# Interface substitutions in a minibinder against a GyrI-like protein

The target was a bacterial GyrI-like small molecule binding domain-containing protein, represented by a sequence that may cover only one domain: MELCVQCLHLGSYGKEPATMAKMHAFIEDSGYELDFQEGRHHHEIYLSDPRRVAPDKLKTILRVPVK

The starting design was a minibinder of 94 residues: DEPEVLLEQQLLLQDAAGTDRLFRFEIVADKDDPGTVFAFVYDEDDDLVAVLIESTDRDGARYSREELERIAREFAASIEVFLRGDADAFRFIQ

The two are predicted to dock like this:
Amino acid sequence: MELCVQCLHLGSYGKEPATMAKMHAFIEDSGYELDFQEGRHHHEIYLSDPRRVAPDKLKTILRVPVK
Amino acid sequence: DEPEVLLEQQLLLQDAAGTDRLFRFEIVADKDDPGTVFAFVYDEDDDLVAVLIESTDRDGARYSREELERIAREFAASIEVFLRGDADAFRFIQ
Repeated sequence: MELCVQCLHLGSYGKEPATMAKMHAFIEDSGYELDFQEGRHHHEIYLSDPRRVAPDKLKTILRVPVK
Repeated sequence: DEPEVLLEQQLLLQDAAGTDRLFRFEIVADKDDPGTVFAFVYDEDDDLVAVLIESTDRDGARYSREELERIAREFAASIEVFLRGDADAFRFIQ
């Protein structure tokens, strides 16, 4: 795997932009930048069934490529 | 119609205690969108743990065996970080 940054998002999908903003700040503060290009994308890994889990209890891994 | 299974692998992942845990990774084709696959992870009790959806922008392309194996390894790496229990930390992975 080429270099990425990952975190766990706990909460509704609609609150993901707030988590992404924190992740982007962490990346910049660490001296890296986003590396979105052909073949390198944002990924979401779903750990909770939204039909069974309340939105504020959903768990989603967010992963972005960096350089 | 059974879903087309493109790859099935068993992988050992370490939990927070350093214990190897066996997981079954299964990648299936989306019958209606040839550029999309679904990756599923099952634990030793055959319970579904996680789902990843992967898509390519390449026109008409299907994933090669090597690409599917890479998708599974990258998916496993992300799951292993989660299993180690430092859930709210930002992590570099490679």

The site spanned the target's strands and an adjacent helical surface. Binder strands 4 and 5 made backbone hydrogen bonds to it, V51 with target Y46, and R91 and I93 with target Q6 and C4. Binder helix 1 lay across target Q6, L8, I45, L47, I61 and R63, while binder F90 and F92 reached the helical surface around target F26.

All structures and binding effects described here were predicted by computation, and none was measured. Each mutant was made from the running best and compared with it.

## Helix 1 and the paired strands

The first mutant combined E54H and F82M. On strand 4, E54 had hydrogen-bonded to target H43, and on helix 1, F82 had rested against target L8, L47 and I61. The pair was predicted to impair binding severely. No reliable bound arrangement emerged, so the loss could not be assigned to either the carboxylate or the aromatic ring.

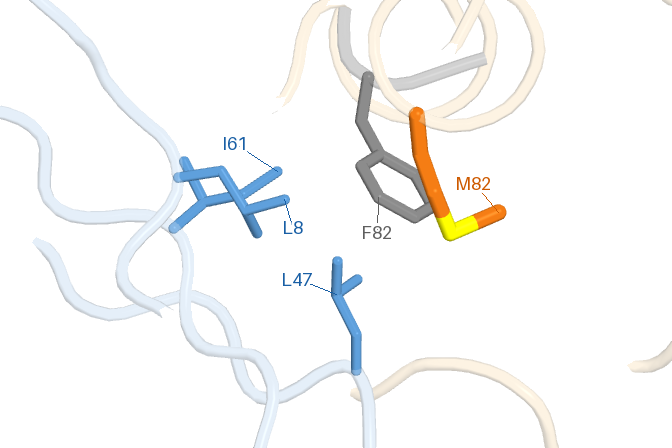
F82M beside target L8, L47 and I61, with the old side chain in gray, the new one in orange and target residues in blue. Each close-up shows one of several predicted models, with close polar atoms joined by dashes; the text goes by what most predictions agree on, which may be fewer bonds.

R91F replaced a strand 5 arginine that had engaged target Q6 only through its backbone. The calculation strongly disfavored this mutant. It could not be placed on the target with confidence, and the original contacts did not explain why.

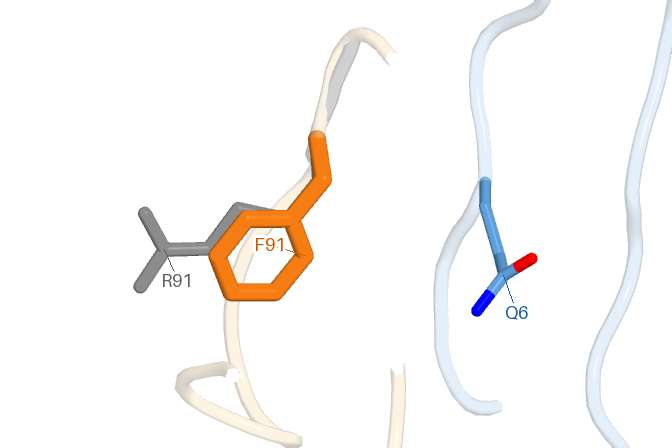
R91F shown with target Q6.

S78Y altered a helix 1 serine that had hydrogen-bonded to target Q6 and R63. The mutant was predicted to bind far more weakly and yielded no dependable complex. A tyrosine ring was probably too bulky for a polar site where the helix closely approached the target.

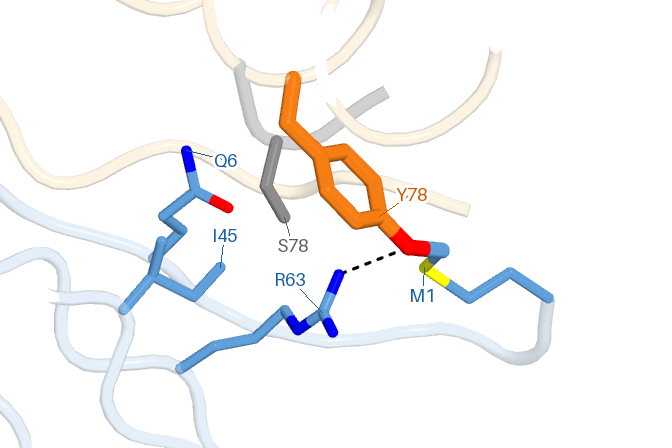
S78Y among target M1, Q6, I45 and R63.

On strand 4, L52E put a carboxylate where leucine had lain against target H43 and I45. It was predicted to improve binding, and the mutant became the running best. E52 retained the contact with I45 and formed a hydrogen bond to H43. Glutamate plausibly suited this mixed surface by offering methylene groups to the isoleucine and an acceptor to the histidine.

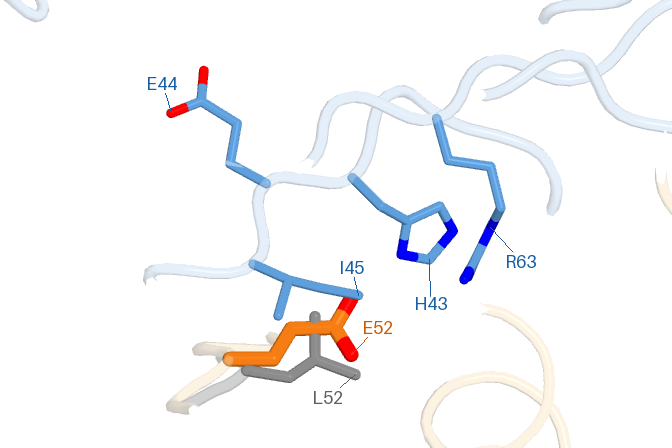
L52E with target H43, E44, I45 and R63.

R91F was then made in the E52 background, where the arginine still shared a backbone hydrogen bond with target Q6. Predicted binding was essentially unchanged, and the substitution was not kept. F91 preserved the backbone bond. The contrast with its earlier result suggested that E52 had made the interface more tolerant.

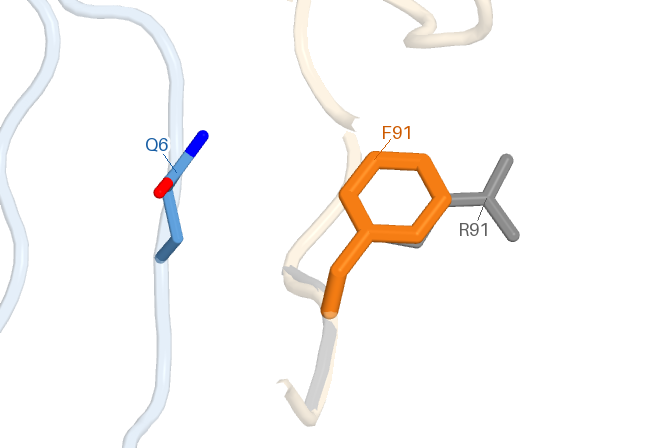
R91F next to target Q6.

The next mutant joined R91F, at that same backbone pairing, with F82Y, at the ring that contacted target L8, L47 and I61. The combination was expected to enhance affinity, and both substitutions entered the running best. Each new residue kept its predecessor's partners. Because R91F alone had been neutral in this background, tyrosine was the likelier contributor, alone or together with F91, although no new contact accounted for the gain.

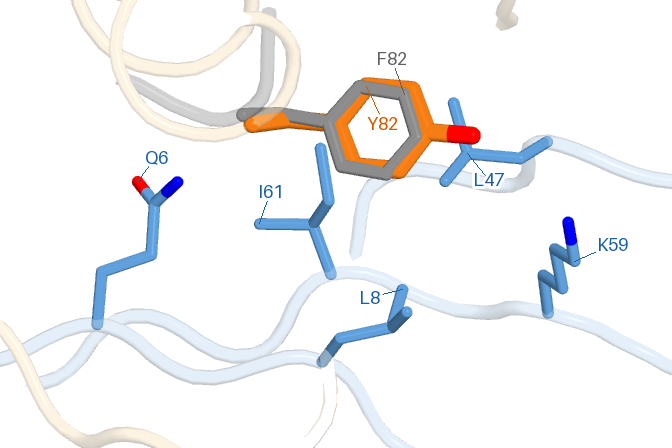
F82Y surrounded by target Q6, L8, L47, K59 and I61.

## Strand 3, outside the contact surface

V41A shortened a strand 3 residue that had no persistent contact with the target. The mutant was predicted to bind more tightly and became the running best. A41 made no lasting contact either, so any benefit was presumably indirect, perhaps arising from the binder's internal packing.

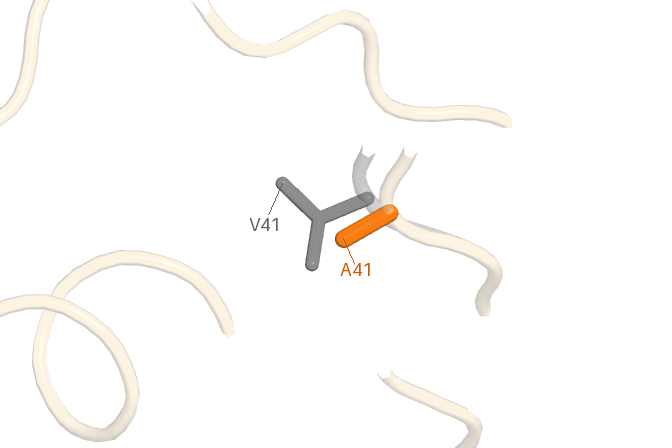
V41A, with no target residue near enough to be drawn.

## Strand 5 and helix 1

I93R introduced a positive charge where isoleucine had touched target M1 and C4 and paired with the C4 backbone. It was expected to reduce affinity sharply and was discarded. R93 maintained the interactions with C4 and gained a hydrogen bond to target Q6, but it lost M1 and lay close to target R63. Repulsion between the arginines, along with poorer nonpolar contact, probably outweighed the new bond.

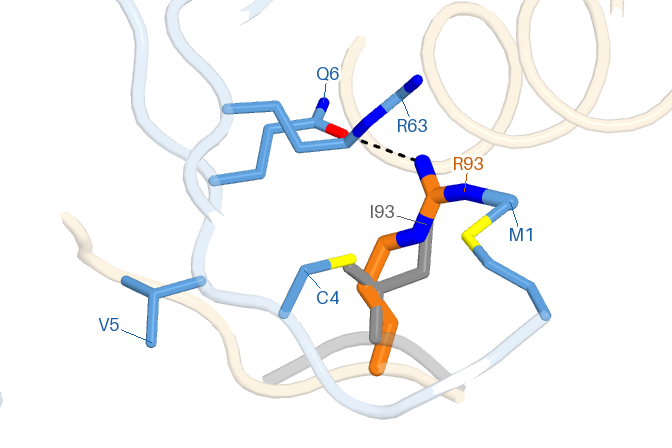
I93R with target M1, C4, V5, Q6 and R63.

S78A and I93V together trimmed the serine bonded to target Q6 and R63 and the isoleucine adjoining target M1 and C4. This mutant was heavily disfavored by the calculation. Both positions retained only their backbone hydrogen bonds, and binder E74 lost contact with target M1, although binder D57 gained a bond to the backbone of target G39. Either shortened side chain could have been responsible, since each gave up interactions.

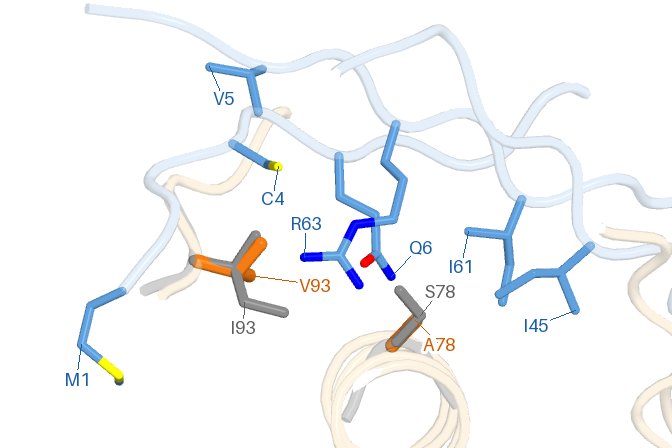
I93V and S78A with nearby target residues, including M1, C4, Q6 and R63.

I71S placed a small polar residue at a helix 1 position that had not consistently touched the target. Predicted affinity stayed about level, and the running best was retained. S71 also lacked a steady partner, while binder D57 acquired contacts with target E38 and the G39 backbone that brought no evident benefit.

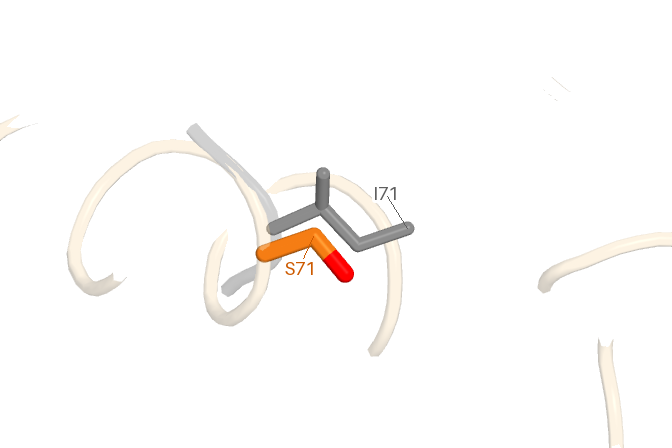
I71S, with no target residue within drawing range.

## The loop before strand 5

D86P and F90V were introduced together. D86 had made no sustained target contact, whereas F90 had nestled against target C7, K22, M23 and F26. The calculation showed no clear preference, and neither substitution was adopted. P86 remained unengaged, and V90 kept all of those partners except M23. Elsewhere, binder D88 gained a backbone hydrogen bond with target K22 and binder I93 met target R63, which may have offset the smaller side chain.

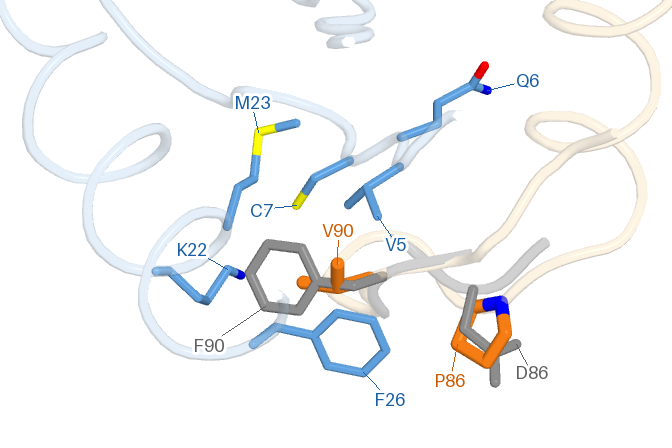
F90V and D86P, with target residues including C7, K22, M23 and F26.

A87G removed the methyl group of a loop residue that had only grazed target L8. It was predicted to leave binding much as before and was not carried forward. Glycine brushed L8 similarly, suggesting that the methyl group had contributed little.

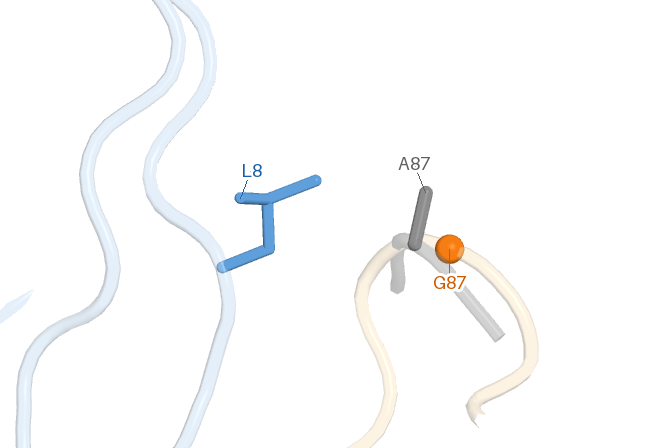
A87G near target L8.

## Strands 4 and 5

E54L and I93L placed leucines where glutamate had hydrogen-bonded to target H43 and isoleucine had contacted target M1 and C4. Expected affinity was comparable to that of the running best, which stayed in place. L54 made only glancing contact with H43. L93 preserved the isoleucine's interactions and also reached target Q6, and binder D57 formed a hydrogen bond to target H41. Both substitutions may have been harmless, or a loss at one may have cancelled a gain at the other.

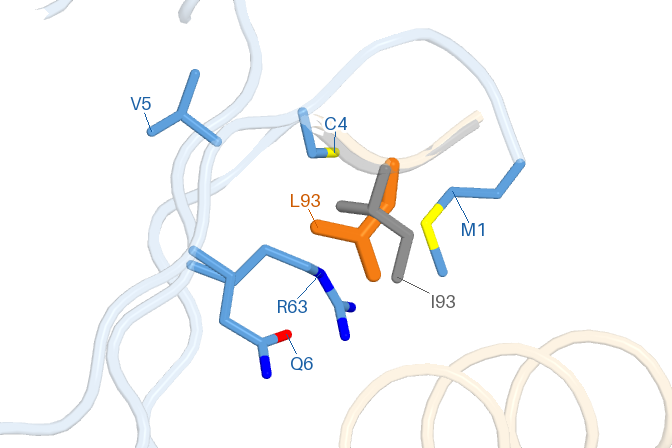
I93L alongside target M1, C4, V5, Q6 and R63.

## Peripheral loops and the face of helix 1

G35S added a side chain in a binder loop at a position with no regular target contact. The calculation neither favored nor disfavored it, and G35 was retained. Serine found no stable partner, consistent with a position of little importance to the interface.

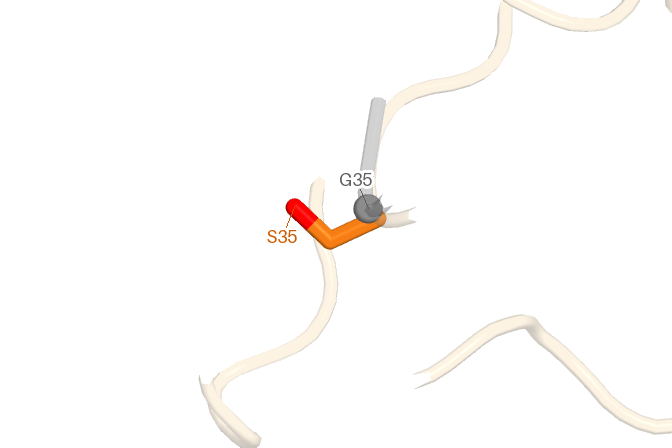
G35S, too far from the target for any of its residues to be drawn.

D86P was next made alone, replacing the loop aspartate that had no lasting hold on the target. Predicted binding scarcely changed, and the substitution was set aside. Proline formed no persistent contact, and the loop apparently accommodated its restricted backbone without benefit.

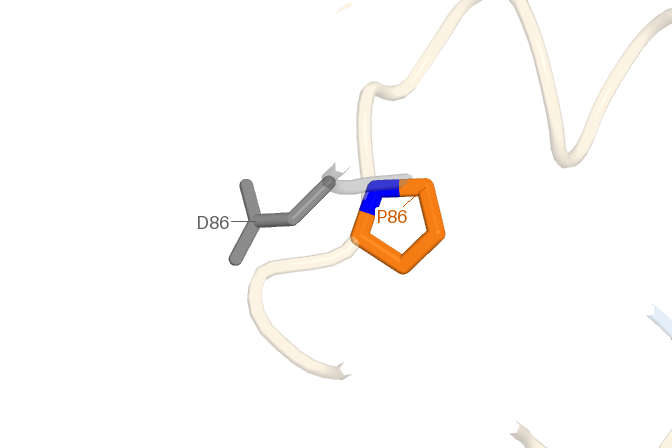
D86P, with no target residue close enough to appear.

F75I exchanged the helix 1 ring that had leaned on target I45 for a branched aliphatic side chain. The mutant was predicted to bind more weakly and was not kept. I75 still touched I45, and binder E52 gained packing against target H43, so no lost partner explained the result. The larger, flatter phenylalanine may simply have filled the space better.

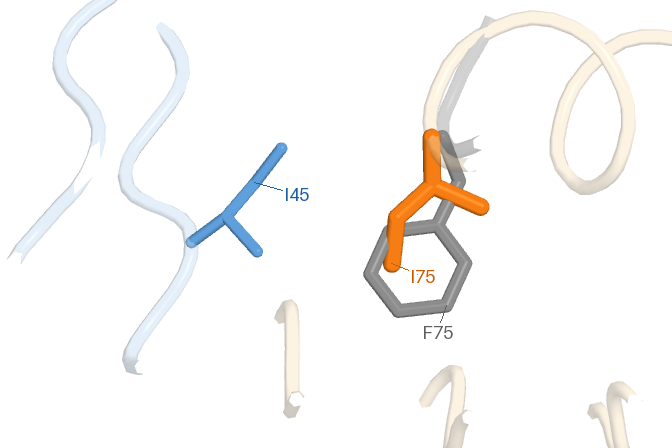
F75I facing target I45.

## The resulting design and the preferences of the site

The best design overall carried V41A, L52E, F82Y and R91F. It was strongly favored over the starting design by the calculation, and its interface was predicted with confidence.

Its sequence was: DEPEVLLEQQLLLQDAAGTDRLFRFEIVADKDDPGTVFAFAYDEDDDLVAVEIESTDRDGARYSREELERIAREFAASIEVYLRGDADAFFFIQ

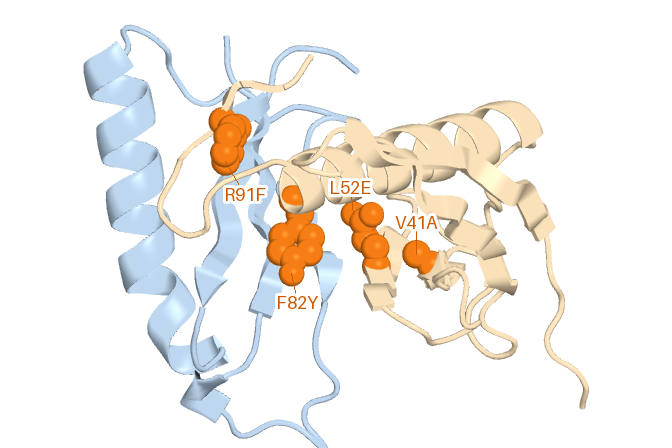
The whole final complex, with the target in pale blue, the binder in pale orange and side chains that differ from the start as orange spheres.

The predictions favored a binder that paired its backbone with target Y46, Q6 and C4 through positions 51, 91 and 93. On strand 4, they preferred glutamate to leucine at 52, where it served both target H43 and I45, while E54 was replaceable in at least one combination. On helix 1, they favored phenylalanine at 75, a small hydrogen-bonding serine at 78, and tyrosine at 82, tested only alongside F91. Away from the target, alanine was preferred to valine at 41.

Nonpolar side chains carried much of the remaining modelled interface. Binder F92, never varied, covered target L3, V5, F26, S30 and Y32. In double mutants, position 90 accepted valine and position 93 accepted leucine, while the single loop substitutions offered no predicted gain. The predictions argued against a positive charge at 93 near target R63, a bulky ring at 78, isoleucine at 75, shortening 78 and 93 together, and combining E54H with F82M.